# Fitting a nanobody to an archaeal universal stress protein

This site on an archaeal universal stress protein posed a mixed chemical problem: a binder had to cover hydrophobic side chains and pair with a strand's backbone while accommodating nearby charges, most of them positive. All structures and outcomes here were predicted by computer, and none was measured.

Target: MKILLGVGGSDHSRRALEETADRVRETGDELTVAIFRSEAVEAPLTDIEADVDEVLETHDVTAEVTRVSGHPGGELVTLADQEGYDRLVIGGGTRSPLGKIQLGSVAEFVVLNAETPVTLIR

Starting nanobody: EVQLVESGGGLVQPGGSLRLSCTASGMIFIWFQMGWYRQAPGNQRELAATILGSGIAYYADSVKGRFTISRDKNTVYLQMNSLKPEDTAVYYCHLLAEDEQGRLDFYWGQGTQVTVSS

Computed backbone of the complex, before any changes:
Amino acid sequence: MKILLGVGGSDHSRRALEETADRVRETGDELTVAIFRSEAVEAPLTDIEADVDEVLETHDVTAEVTRVSGHPGGELVTLADQEGYDRLVIGGGTRSPLGKIQLGSVAEFVVLNAETPVTLIR
Amino acid sequence: EVQLVESGGGLVQPGGSLRLSCTASGMIFIWFQMGWYRQAPGNQRELAATILGSGIAYYADSVKGRFTISRDKNTVYLQMNSLKPEDTAVYYCHLLAEDEQGRLDFYWGQGTQVTVSS
Repeated sequence: MKILLGVGGSDHSRRALEETADRVRETGDELTVAIFRSEAVEAPLTDIEADVDEVLETHDVTAEVTRVSGHPGGELVTLADQEGYDRLVIGGGTRSPLGKIQLGSVAEFVVLNAETPVTLIR
Repeated sequence: EVQLVESGGGLVQPGGSLRLSCTASGMIFIWFQMGWYRQAPGNQRELAATILGSGIAYYADSVKGRFTISRDKNTVYLQMNSLKPEDTAVYYCHLLAEDEQGRLDFYWGQGTQVTVSS
């Protein structure tokens, strides 16, 4: 499979990256990591990219790493749909006290607009 | 593979009623949430109603009091009463499935047309 993973530097993004790296190592799928900046995360893109590189090295995974700018949800959807990815993966999603899954703006945009199948990792 | 089969759409006069249904089939799910989104021409897809496994339902403001969502196992229903021309849209069943690791997968039906017109 050809997998696109969006990473924005949150705790959910770190977990999504580690879980996806483990899966790709096991399956041999092709992985691209797209790094974006969100308003909720103050870390510069260079720090996020360094964290991505560290996780990939620790998990013994080779992946293309790229940066996206502008509207992160829109750029991720465009990249996934236009470059022929089989799955778009992103971290996120919280469960409200009553059990409803709540999505951040990037995750919601991706789920509603992508033609590529979407997986959220919480 | 998961499949969502929708039915119940059609043409109806203002003030009329329709009942949509959607049945999920495929893999066994640990946990899932089902509902309906709708998309009018020229607009973005928006939530109409969703129902949790617990039976708690959530509605968009534009449909509260007129629409009722209910669920029987893996089939979700949307009873739409007092329909207005503004309710004209393609209605999409959605399924959110969660596994033991908290991974969420989203599934969409092909859509069913609802047209409210004189």

Residues are numbered sequentially along each chain, not by an antibody scheme, and all mutations were in the nanobody. Initially, its CDR3 loop lay along target Thr119 and Leu120, CDR2 met target residues 98 to 100, and the framework covered target Leu112.

## CDR1 and the CDR3 loop

Changing phenylalanine 32 to leucine was predicted to boost binding. The CDR1 phenylalanine had made no lasting contact, whereas leucine rested against target Ile101, and neighboring Gln33 now reached target Lys100 and Ile101. The smaller side chain may have let the loop settle closer. This mutant became the running best.

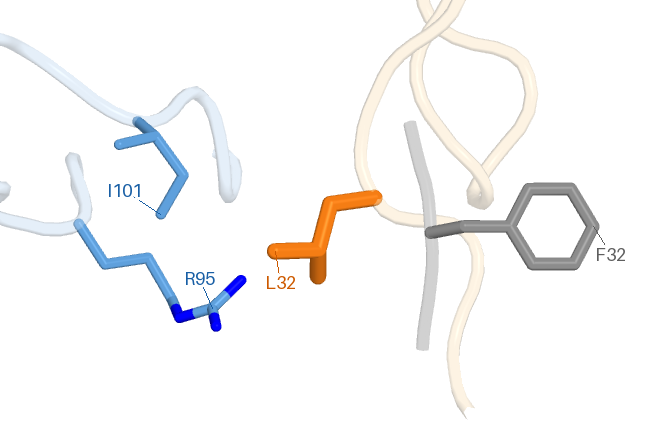
Phenylalanine 32 (gray) to leucine (orange), with target Arg95 and Ile101 in blue. Throughout, dashed lines are the polar contacts of just the one model drawn; a bond that most other predictions lack is treated as absent in the text.

With arginine 103 to tyrosine, predicted binding was much weaker. The CDR3 arginine had lain against target Thr119 and Ile121, despite the like charge of target Arg23 nearby. The mutant could not be placed reliably, leaving no new contacts to explain the loss.

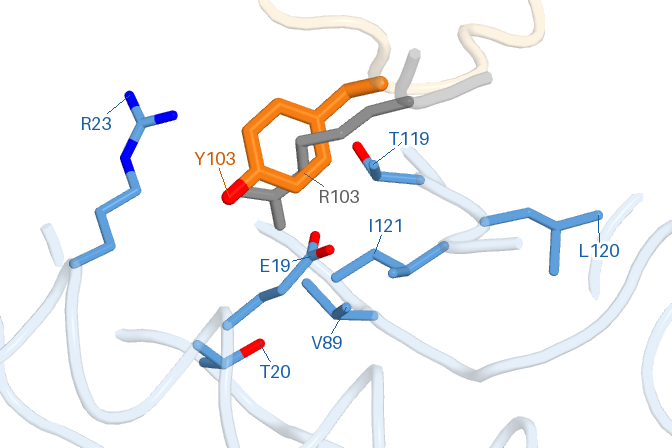
Arginine 103 to tyrosine, overlaid on the earlier pose, with target Glu19, Arg23, Thr119 and Ile121.

Pairing leucine 96 to asparagine with arginine 103 to tyrosine was computed to be highly unfavorable. No dependable binding arrangement emerged. Binder Leu96 had touched target Ile101, an unlikely partner for a polar amide, but the tyrosine alone had already been costly.

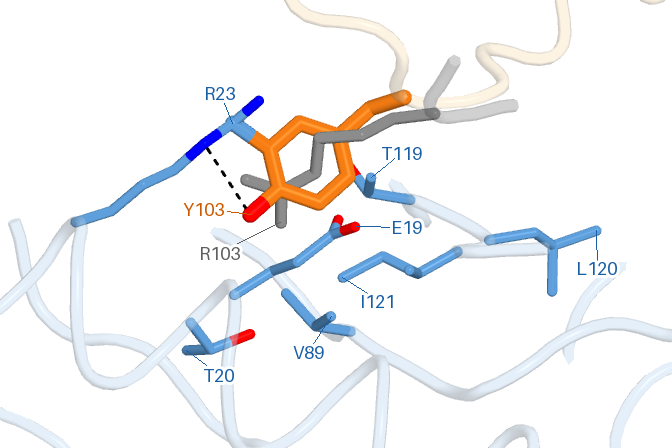
Arginine 103 to tyrosine in the double mutant, near target Glu19, Arg23 and Ile121.

Together, glutamine 33 to glutamate and aspartate 105 to serine were predicted to stabilize the complex. Glu33 kept the hydrogen bond to the backbone of target Ile101 and added a salt bridge to target Lys100. Ser105 gave up a salt bridge to target Arg87 and a hydrogen bond to target Thr119, while binder Leu104 gained contact with target Ile101. The gains apparently outweighed the losses, and both mutations were carried forward.

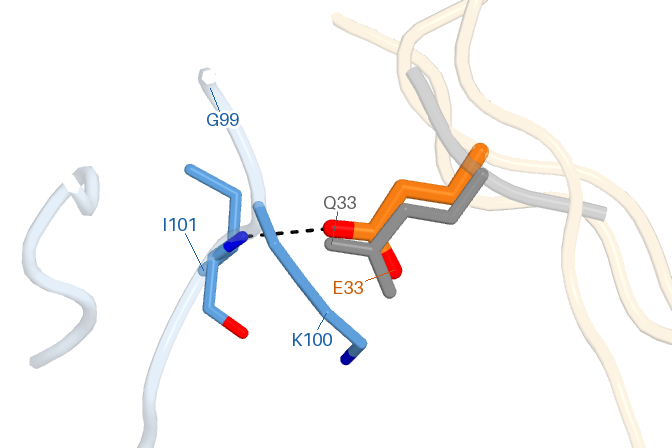
Glutamine 33 to glutamate, beside target Gly99, Lys100 and Ile101.

## CDR2 and the hydrophobic patch under CDR3

A mutant combining leucine 52 to threonine, tyrosine 58 to tryptophan and leucine 104 to isoleucine was predicted to bind worse. In CDR2, Trp58 still met target Lys100, but Thr52 did not. Ile104 retained its backbone hydrogen bond to target Leu120 yet lost target Ile101. Salt bridges from binder Glu33 and Glu98 also disappeared, suggesting a generally looser fit.

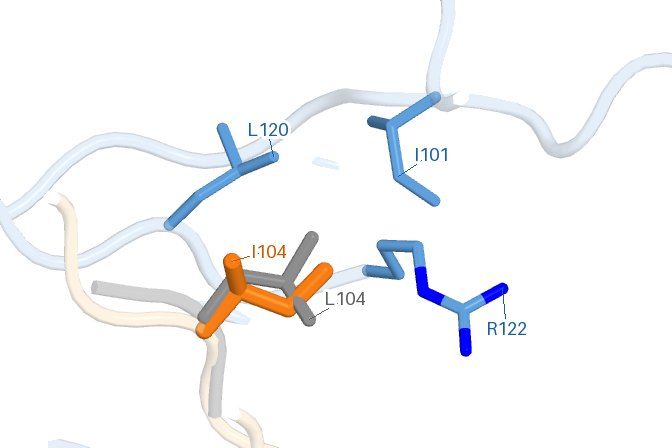
Leucine 104 to isoleucine, with target Ile101, Leu120 and Arg122.

Leucine 52 to asparagine, tyrosine 58 to asparagine and glutamate 100 to arginine were jointly predicted to diminish binding sharply. Neither asparagine maintained the packing around target Lys100, and binder Glu33 and Leu96 lost their contacts too. Binder position 100 had no stable partner before or after. New CDR3 hydrogen bonds evidently could not compensate.

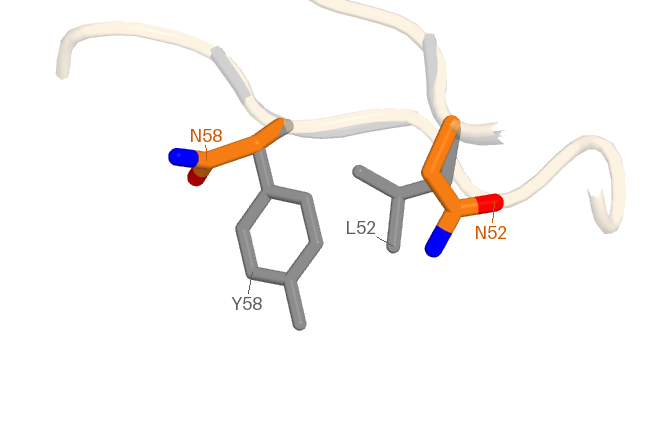
Leucine 52 and tyrosine 58, each to asparagine, with the old binder overlaid on the new pose.

Predicted binding was far weaker after tyrosine 58 to glycine, serine 105 to glycine and phenylalanine 106 to valine. The mutant's placement was uncertain. It lacked the rings that had covered target Lys100 and the target's hydrophobic patch of Leu103, Val111 and Leu120, and the glycines may also have loosened the backbone.

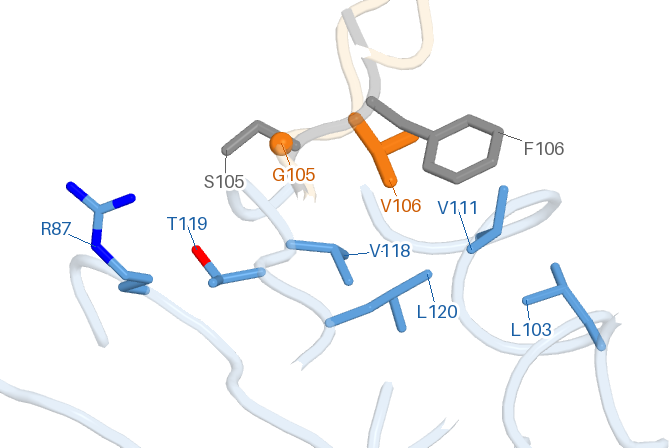
Phenylalanine 106 to valine and serine 105 to glycine, near target Arg87, Leu103, Val111 and Leu120.

The combination of glutamate 33 to alanine, tyrosine 58 to aspartate and serine 105 to aspartate was predicted to destabilize the complex greatly. Asp105 recovered its bonds to target Arg87 and Thr119. However, Ala33 and Asp58 found no lasting partners, and binder Leu52 left target Gly99 and Lys100. Releasing that segment probably cost more than CDR3 regained.

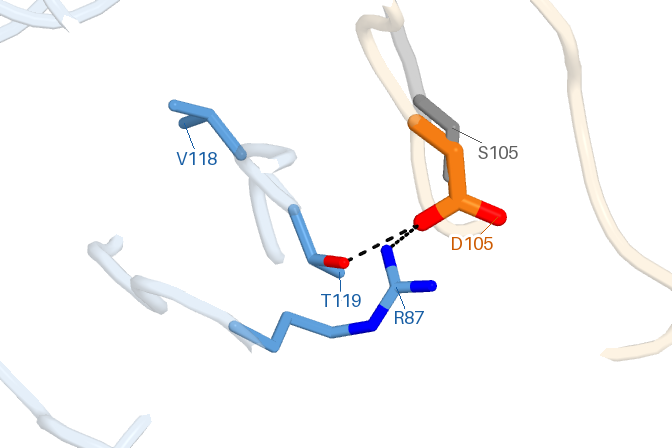
Serine 105 to aspartate, with target Arg87, Val118 and Thr119.

With phenylalanine 29 to tyrosine, glutamate 33 to alanine and leucine 52 to aspartate, the nanobody was predicted to bind far worse. It adopted no convincing orientation. Phe29 had made no regular contact, so removing the salt bridge and packing at target Lys100 seemed the likelier cause.

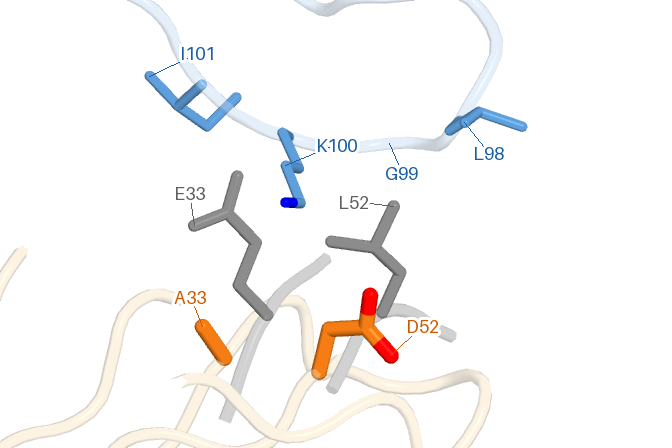
Leucine 52 to aspartate and glutamate 33 to alanine, around target Leu98, Gly99, Lys100 and Ile101.

On its own, phenylalanine 106 to aspartate was computed to be strongly unfavorable. The ring had covered target Leu103, Val111 and Leu120. Although no trustworthy complex was obtained, burying a carboxylate there would presumably strip away its water without supplying a countercharge.

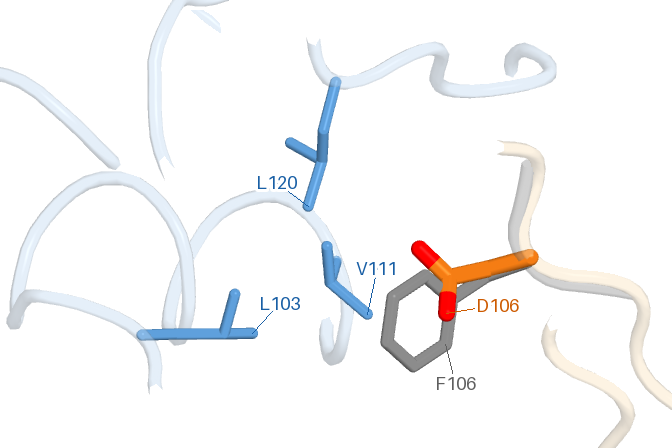
Phenylalanine 106 to aspartate, overlaid on the earlier pose, with target Leu103, Val111 and Leu120.

## CDR3 beside the target helix

Glutamine 101 to tyrosine, arginine 103 to tyrosine and serine 105 to histidine together made predicted binding stronger. Unlike the glutamine, Tyr101 leaned on target Arg23. Tyr103 removed a like charge near that arginine, packed against it and hydrogen-bonded to target Glu19. His105 hydrogen-bonded to target Thr119, which serine had only grazed.

All three entered the running best. Since Tyr103 had fared badly earlier, its value seemed to depend on the surrounding sequence, though no mutant isolated which other change mattered.

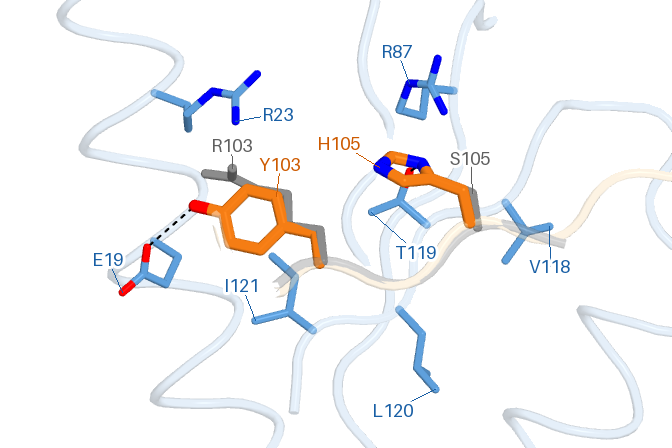
Arginine 103 to tyrosine and serine 105 to histidine, with target Glu19, Arg23, Arg87 and Thr119.

## Around target Lys100 and Leu120

Mutating tyrosine 58 to asparagine was predicted to diminish binding. The ring's contact with target Lys100 vanished, as did binder Glu33's packing on that lysine and its hydrogen bond to target Ile101. A short, neutral amide apparently offered the lysine too little.

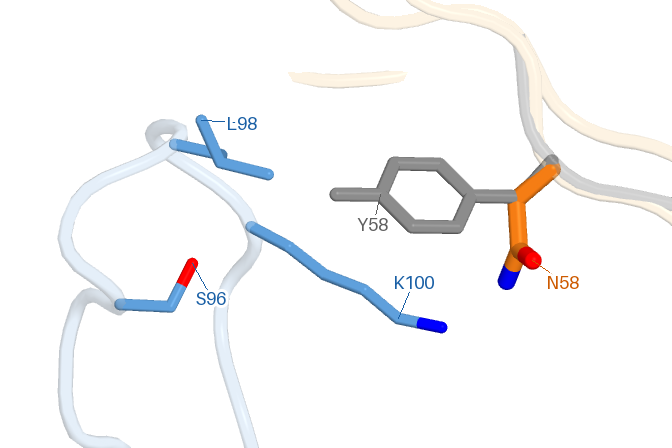
Tyrosine 58 to asparagine, near target Ser96, Leu98 and Lys100.

Serine 54 to aspartate plus phenylalanine 106 to tyrosine was computed to be unfavorable. Position 54 remained without a steady partner. Tyr106 preserved the packing on target Val111 and Leu120 and a backbone hydrogen bond to target Val118, but lost target Leu103. Binder Leu52 also slipped off target Lys100. These losses may have outweighed a new hydrogen bond from binder Tyr101 to target Arg23.

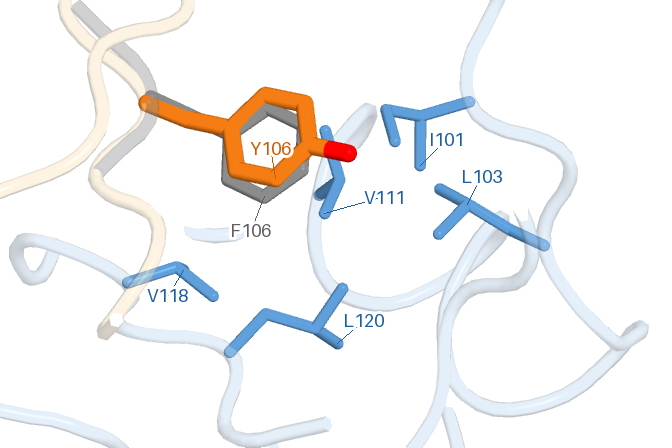
Phenylalanine 106 to tyrosine, with target Leu103, Val111, Val118 and Leu120.

The mutant carrying leucine 52 to asparagine and phenylalanine 106 to tyrosine was predicted to bind worse. Tyr106 again missed target Leu103, Asn52 lost target Gly99 and Lys100, and binder Glu33 disengaged. Binder His105 gained a hydrogen bond to target Arg87, seemingly too little in return.

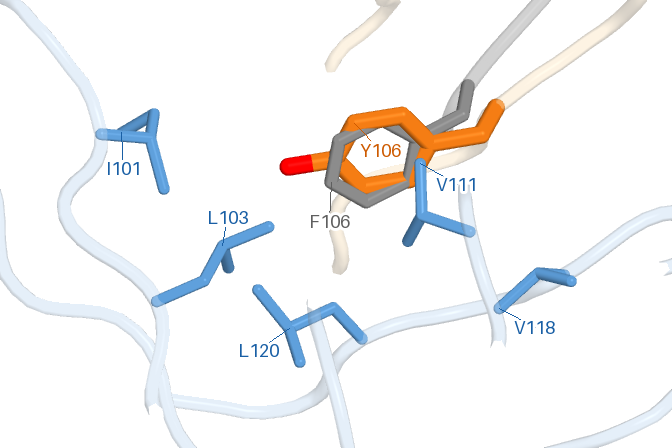
Phenylalanine 106 to tyrosine, among target Ile101, Leu103, Val111 and Leu120.

Introducing leucine 32 to aspartate, isoleucine 56 to aspartate and leucine 104 to tryptophan was predicted to destabilize the complex severely. Trp104 kept leucine's contacts and additionally reached target Gly93, Thr94 and Arg95. But Asp56 only brushed target Leu98, Asp32 held no contact, and binder Glu33 lost its bonds. Placing charges near hydrophobic target residues plausibly overrode any benefit from the larger ring.

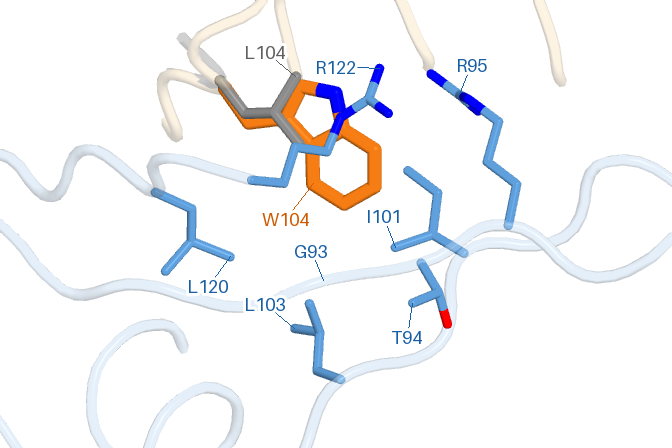
Leucine 104 to tryptophan, with target Gly93, Thr94, Arg95, Ile101 and Leu120.

Tryptophan 31 to isoleucine, tyrosine 58 to aspartate and phenylalanine 106 to tyrosine were together predicted to boost binding. Asp58 replaced ring packing with a salt bridge to target Lys100, while binder Glu33 lost its own bridge and hydrogen bond. Tyr106 sat as in the earlier mutants, and position 31 had no steady contact in either form. The new bridge may have helped, but Asp58 had not formed it in an earlier combination, and an indirect effect of Ile31 remained possible. All three were kept.

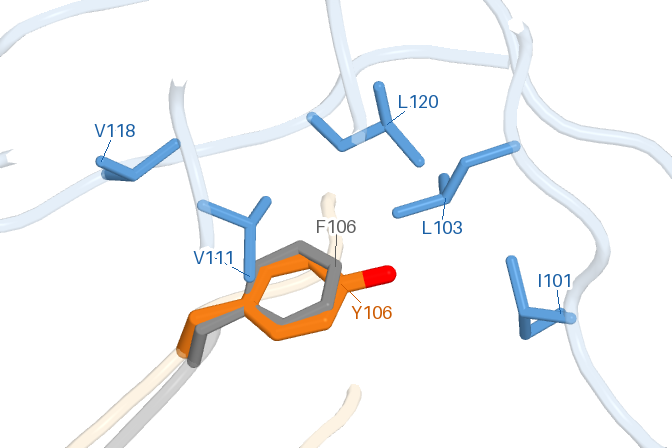
Phenylalanine 106 to tyrosine in the triple mutant, near target Val111, Val118 and Leu120.

## The whole interface

This last mutant was the best overall, with far stronger predicted binding than the starting nanobody. It carried Ile31, Leu32, Glu33, Asp58, Tyr101, Tyr103, His105 and Tyr106.

Final nanobody: EVQLVESGGGLVQPGGSLRLSCTASGMIFIILEMGWYRQAPGNQRELAATILGSGIADYADSVKGRFTISRDKNTVYLQMNSLKPEDTAVYYCHLLAEDEYGYLHYYWGQGTQVTVSS

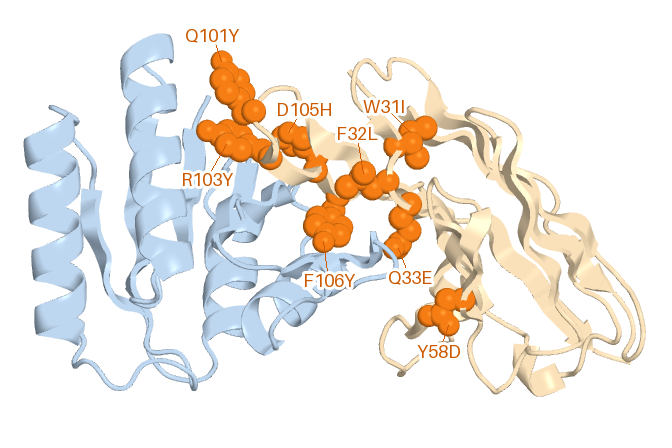
The final complex, with the target pale blue, the binder pale orange and the changed side chains as orange spheres.

The predictions favored a CDR3 whose backbone paired with target Val118 and Leu120, with leucines at binder positions 96 and 104 against target Ile101 and an aromatic ring at binder position 106. Framework Tyr37 and Trp108 covered target Leu112. Among the polar contacts, they favored binder Tyr101, Tyr103 and His105 as a set, facing target Glu19, Arg23 and Thr119, while binder Glu98 paired with target Arg95.

Around target Leu98 and Lys100, the preferred designs kept hydrophobic Leu52 and Ile56 and offered the lysine a carboxylate from position 33 or 58. The predictions argued against a short neutral amide at 58, an acidic residue at 106, and combinations that put small polar residues at 52 or 56. Extra CDR3 contacts did not rescue mutants that loosened their hold on the target's Lys100 segment.